The target is a phage head-tail adapter protein from Bacillaceae, possibly one domain of it: MRLPSEQVIQLVNKALRETFNDGILIYGQNKTKLSNTKKQIGKEFTQEGTLAFSELSAREQDYSFVDAMSRTLDLKLKTMYPPVLKGKLSNDYTVRIDNVEYNTVKIDRDPNNPYLYWYLQRVGVVNE

The starting design is a 91-residue minibinder: QRIIDAYIRELKEAKKAVKKRPPDPDDARDMIEYVLQVVINAMKARGHSEDEILDALEALVPFSAKNFDADNVEELLKFLEFAIEFLEELR

The site combines a nonpolar helix face (target L11, V12, A15 and L16), the loop that follows it (E18 to N21), a strand surface (I24, L51 and A52) and a patch around M80 and P83. Target K14 and K86 add positive charge. Binder helix 2 makes most of the contacts, while helix 1 lies against the strands. All structures and binding effects here are computed, not measured. Each candidate makes its replacements in the running best, initially the starting binder.

What happens with Y7W, I40V and E50D?

Prediction: The set is neutral and is not kept. On helix 1, the larger W7 ring keeps target A52 and adds F20. On helix 2, the shorter V40 loses target V12, while position 50 on helix 3 still only grazes target L16.

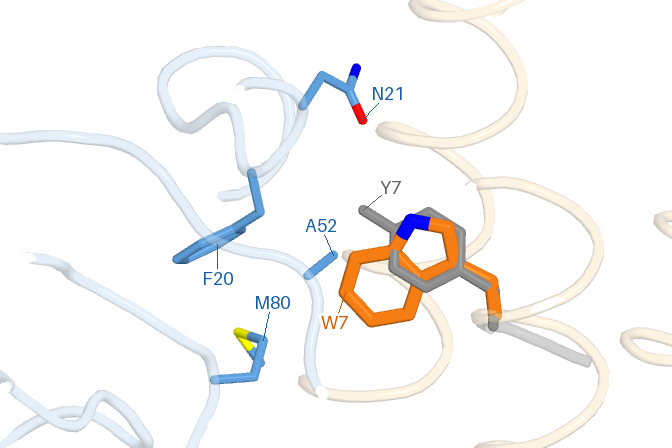
Y7W, with the old side chain in gray, the new in orange, and target F20, N21, A52 and M80 in blue. The close-ups each come from a single predicted structure, whose polar contacts are dashed; the text follows the consensus of the predictions, so the two can differ.

How does a candidate with Q37P, E58D and A65Q fare?

Prediction: Computed binding goes down. Binder Q37, in helix 2, hydrogen-bonds to the backbone of target A15 and rests against F20. Proline loses both interactions and tends to distort helices, making it the likeliest cause. Binder D58 sits clear of the target, and loop residue Q65 picks up target P4.

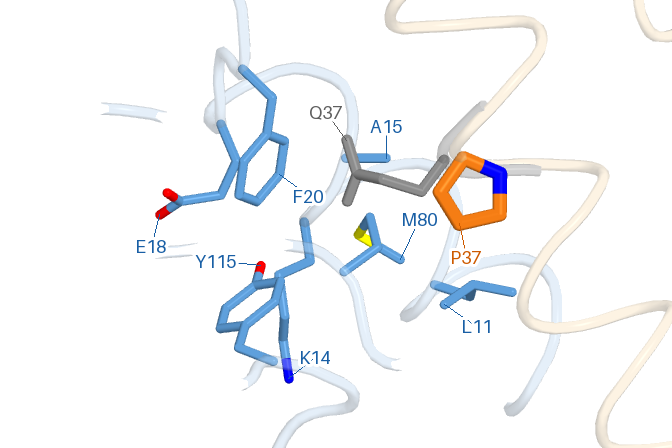
Q37P beside target L11, A15, F20 and M80.

What do E33M, L57N and E58W do?

Prediction: They are deleterious by the score. Binder M33 keeps target L11 but gives up P114 and the salt bridge to K14. On helix 3, N57 sets a polar amide against nonpolar target V12. Either change may outweigh the new contacts, including that of W58 with target I9.

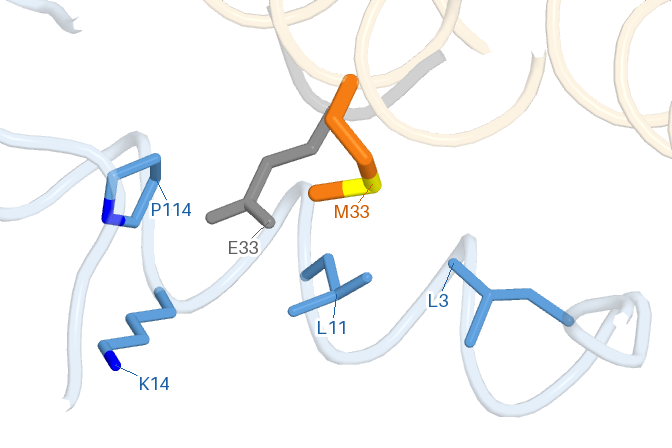
E33M near target L11, K14 and P114.

What about A6V, Y34I and K44Q?

Prediction: Computed binding goes up, and this becomes the running best. Binder V6 adds target L51 to its contact with I24. I34 keeps target M80 and P83 while trading P82 for P114, and Q44 loses the lysine's hydrogen bond to the backbone of target L16. A better nonpolar fit is plausible, but no single replacement can be credited.

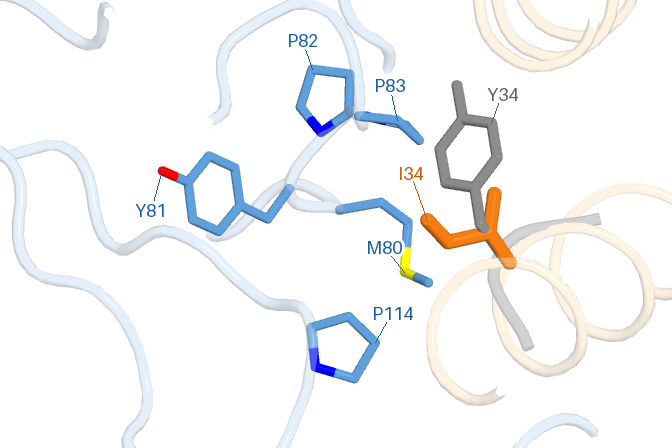
Y34I among target M80, P82, P83 and P114.

What does I40V do alone?

Prediction: Computed binding is about the same, so I40 stays. Valine, one carbon smaller, retains target A15 and L16 but no longer reaches V12, suggesting that this particular contact is dispensable.

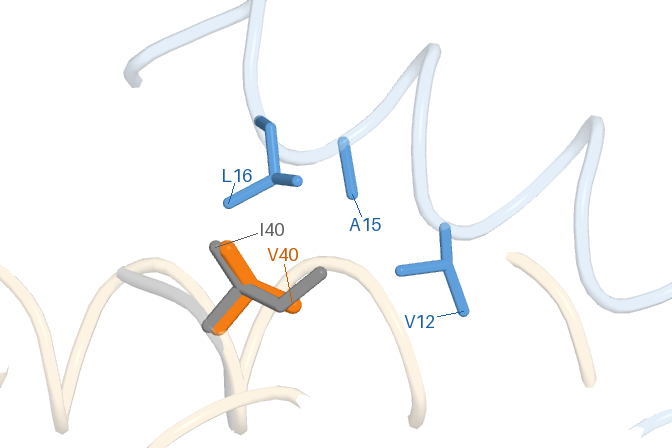
I40V facing target V12, A15 and L16.

How do R29G, D30Q and E33D affect the design?

Prediction: The effect is strongly negative, and the binder cannot be placed reliably. In the running best, D30 and E33 form salt bridges with target K86 and K14, while R29 makes no lasting contact. Glutamine removes one charge, aspartate shortens the other's reach, and glycine may loosen helix 2. Any of these could contribute.

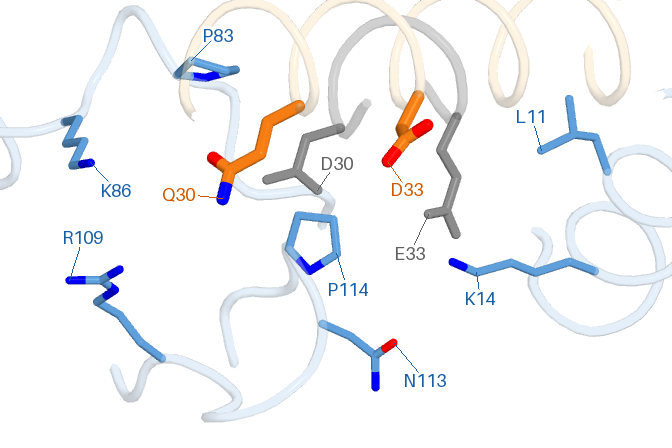
E33D and D30Q with target L11, K14, K86 and P114.

What follows from A17I, D30G and F68W?

Prediction: This candidate is expected to bind worse. Binder G30 loses the salt bridge to target K86 and the contact with P114, and it is a poor helix former. That probably outweighs I17 newly reaching target P83 and V84. Binder loop position 68 stays off the interface.

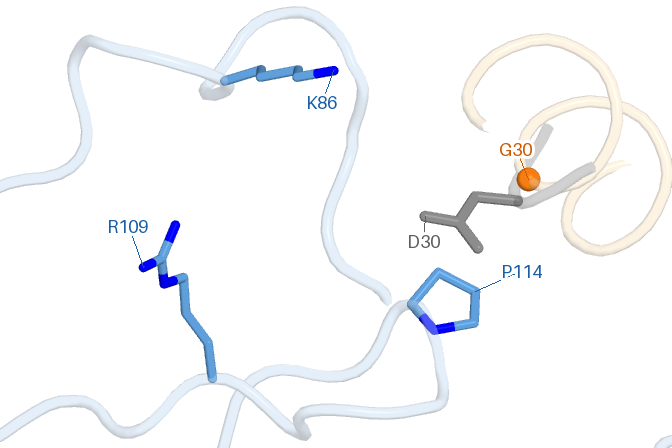
D30G near target K86, R109 and P114.

What is the effect of E33R, N41D and E50D?

Prediction: Computed binding drops sharply. Binder R33 hydrogen-bonds to target N113 and Y115, but puts a positive charge beside K14, where there was a salt bridge. D41 keeps a hydrogen bond to the backbone of target F20 and loses the one to E18, consistent with losing the amide's donor. D50 draws back from target L16. Both repulsion and the lost bond may matter.

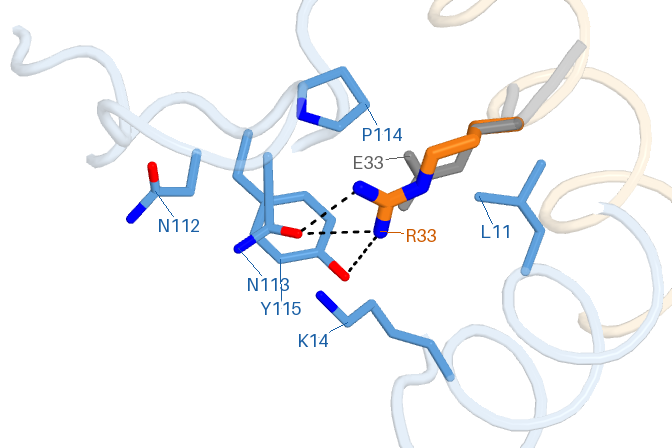
E33R beside target K14, N113, P114 and Y115.

How does the combination Y7W, I32V and D69E compare?

Prediction: It is neutral and is set aside. Binder W7 still meets target A52 but lacks tyrosine's hydrogen bond to the F20 backbone, hinting that this bond adds little. V32 only brushes target L11, and loop position 69 has no stable partner before or after.

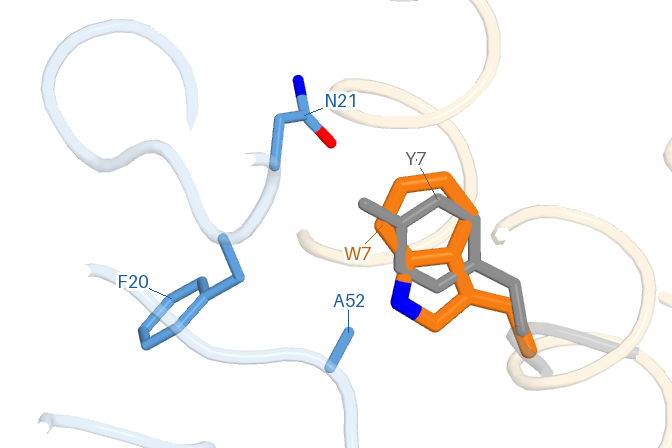
Y7W with target F20, N21 and A52.

What comes of E10L, N41Y and Q44A?

Prediction: The candidate is inferior by the score, and the binder shifts on the target. Y41 abandons asparagine's hydrogen bonds to the backbone of target E18 and F20, lying instead against A15, F20, M80 and Y115. L10 adds target P82, and A44 settles on target A15 and L16. The extra packing seems not to repay the disturbed loop bonds.

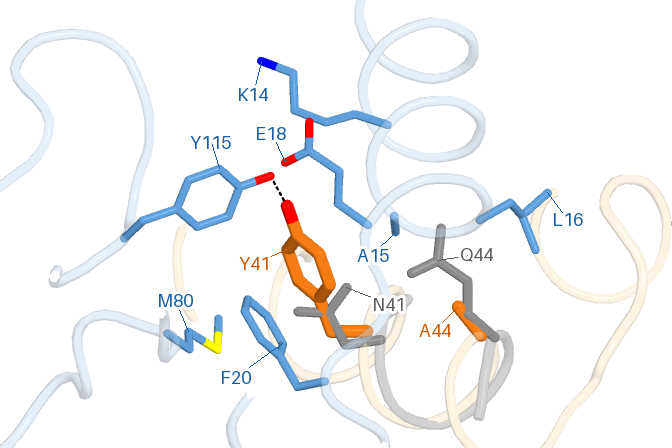
N41Y and Q44A near target A15, L16, F20 and Y115, with the old binder laid onto the new pose.

And R2W, N41E and K66R?

Prediction: The set is strongly deleterious, leaving no trustworthy bound arrangement. Beforehand, binder R2 rests on target I24, N41 bonds to the target loop's backbone, and K66 is off the interface. A longer, charged glutamate that cannot donate hydrogen bonds is a reasonable suspect, though there are no new contacts to check.

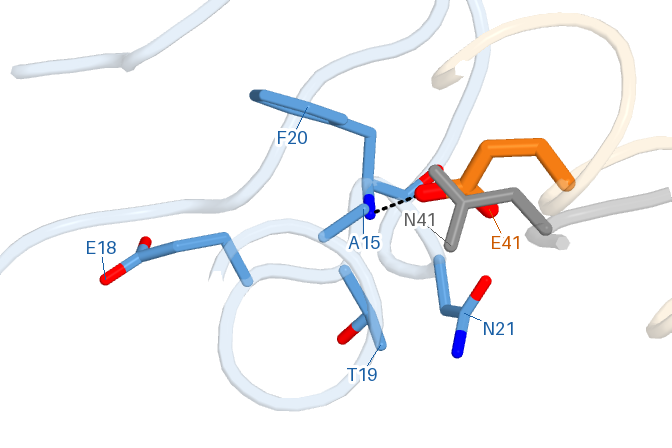
N41E beside target E18, T19, F20 and N21.

What results from A14V, L36F and Q37M?

Prediction: Computed binding holds level, and none is carried forward. Binder V14 stays on target P83, and F36 keeps target L11 while exchanging V12 for V8. M37 loses hydrogen bonds to the backbone of target A15 and E18 but nestles against F20, M80 and Y115. That packing, or a new bond from binder N41 to target N21, may compensate.

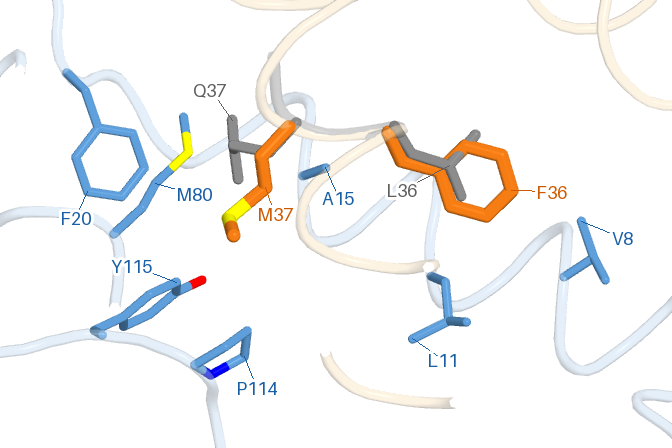
Q37M and L36F among target V8, L11, F20, M80 and Y115.

What does A17Y do on its own?

Prediction: It is beneficial and joins the running best. Alanine at this helix 1 position makes no stable contact, whereas tyrosine reaches target P83 and V84. The gain belongs to this replacement, probably because the ring covers nonpolar surface beyond a methyl group's reach.

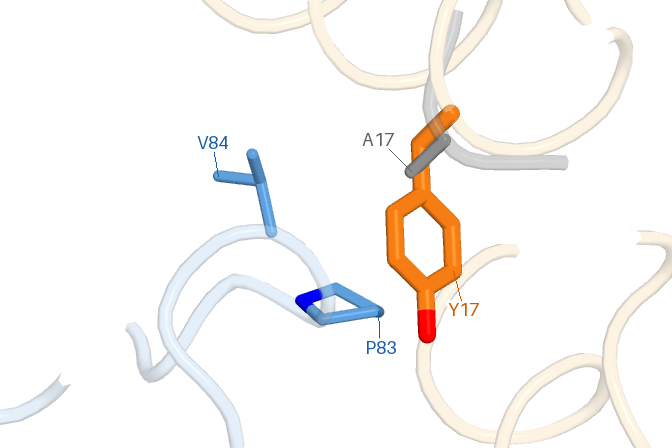
A17Y next to target P83 and V84.

How does the design respond to D27Y, Q37N and N41M?

Prediction: It is expected to bind far worse, and its placement becomes uncertain. The replacements remove the charge pairing binder D27 with target K86, shorten the amide that reaches the backbone of target A15 and E18, and remove the amide bonded to target E18 and F20. Disturbing several polar anchors of helix 2 together may be too much.

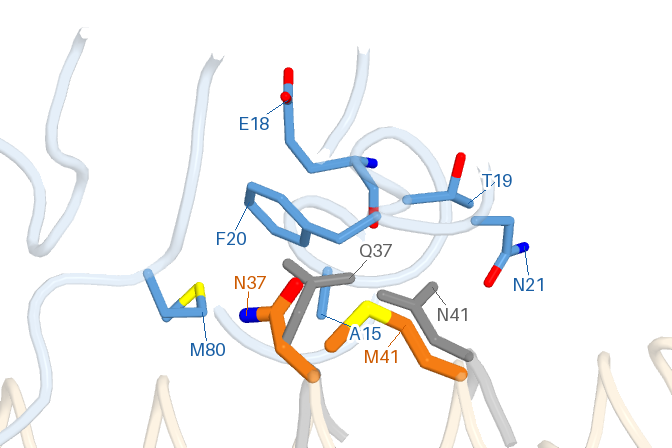
Q37N and N41M with target A15, E18, F20 and N21.

What happens with Y7D, F63K and F68P?

Prediction: This candidate is superior by the score and becomes the running best. Binder D7 loses tyrosine's hydrogen bonds to target F20 and N21 and hardly reaches A52. In the binder's loop, K63 gives up target V8, and position 68 remains out of contact. Although E10 gains target P82, these changes are mostly losses and do not explain the result.

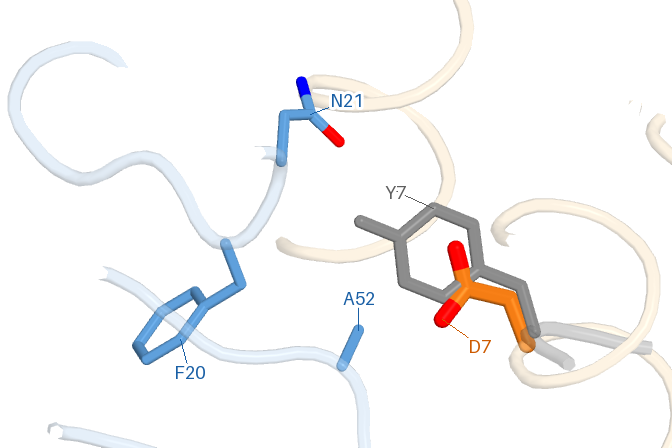
Y7D near target F20, N21 and A52.

What is the effect of E10Q?

Prediction: It is neutral, so E10 remains. Glutamate on helix 1 leans on target P82, while the similarly sized glutamine skims target M80 and P82. With no salt bridge at stake, the charge appears unimportant.

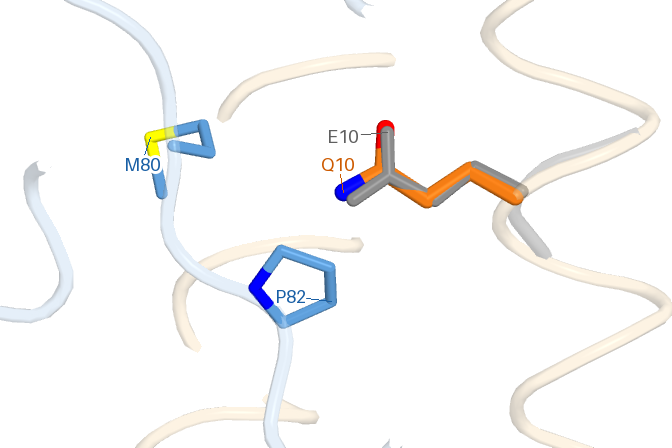
E10Q beside target M80 and P82.

What about E33R, I40V and A45V?

Prediction: Computed binding goes down. Binder R33 again swaps the salt bridge with target K14 for a like-charge encounter, despite hydrogen bonds to target N112 and N113. V40 loses target V12, and V45 makes firmer contact with target N21. Since I40V alone is neutral in an earlier design, arginine is the leading suspect.

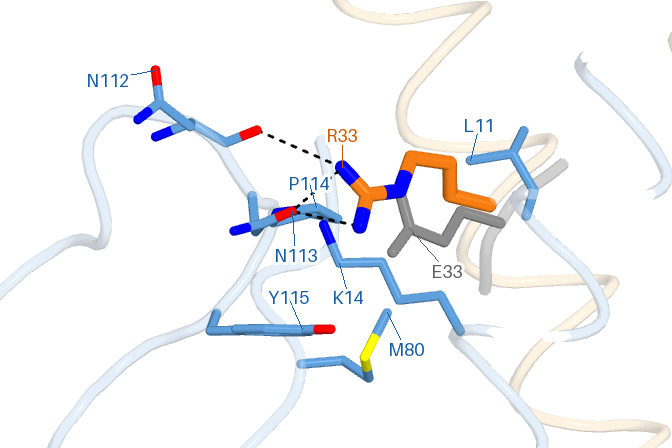
E33R among target K14, N112, N113 and P114.

What do I34V, N41W and N72I do together?

Prediction: Computed binding falls steeply, and it is no longer clear where the binder sits. In the running best, I34 lies against target M80 and P82, N41 hydrogen-bonds to the backbone of target E18 and F20, and N72, on helix 4, is off the interface. Tryptophan removes the amide at 41 and may be too bulky beside the target's loop. Every candidate so far that replaces N41 scores worse, which points to that position, though none changes it alone.

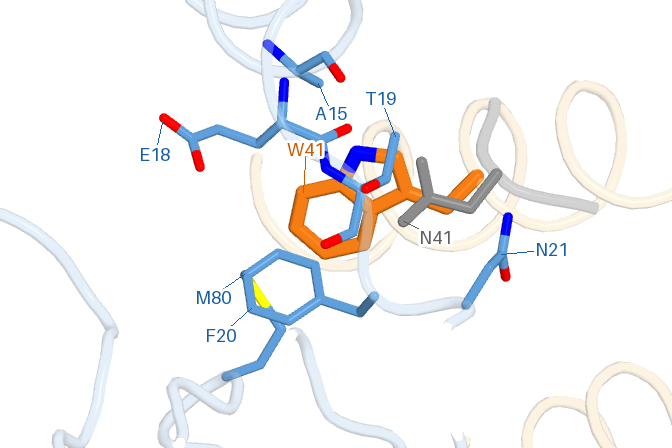
N41W beside target E18, T19, F20 and N21, with the variant laid onto the earlier design's pose.

How does D7W fare?

Prediction: The effect is negative, and D7 stays. Tryptophan presses against target N21 and A52, where aspartate only grazes A52, so the added contact does not account for the decline. Tyrosine and tryptophan look interchangeable in earlier candidates, which suggests that this position prefers something small or acidic to either ring.

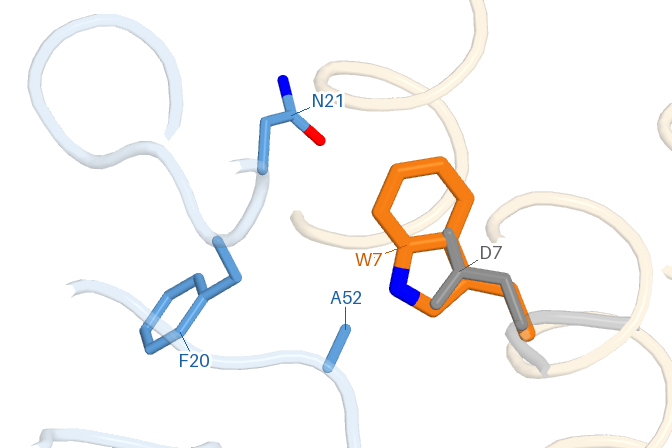
D7W facing target F20, N21 and A52.

The best design overall carries A6V, Y7D, A17Y, Y34I, K44Q, F63K and F68P. It is predicted to bind far better than the start, with a confidently modelled interface.

Its sequence is: QRIIDVDIRELKEAKKYVKKRPPDPDDARDMIEIVLQVVINAMQARGHSEDEILDALEALVPKSAKNPDADNVEELLKFLEFAIEFLEELR

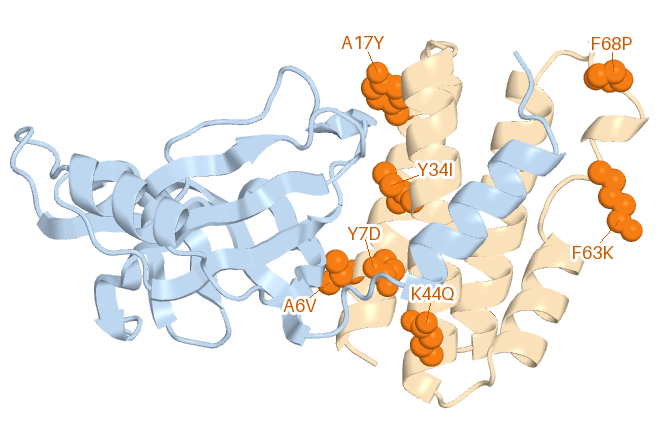
The whole final complex, with the target in pale blue, the binder in pale orange and side chains that differ from the start as orange spheres.

What does this target want from a binder?

The predictions favor a helix 2 that combines nonpolar packing with well-placed polar groups. Binder I34, L36 and I40 cover target M80, P82 and the helix face, with valine tolerated at 40. Acidic D27 and D30 pair with target K86, and E33 with target K14. The amides of Q37 and N41 bond to the target backbone between A15 and F20, although methionine at 37 is tolerated in one combination. On helix 1, the predictions favor tyrosine at 17 and aspartate over tryptophan at 7, both isolated by single replacements, while nonpolar I3 and V6 cover target I24.

The predictions disfavor candidates with a positive charge at binder position 33, no acid at 30, proline or glycine in helix 2, or a bulky or acidic substitute for N41. Those cautions come from combined replacements, so each one's share of the loss remains an inference.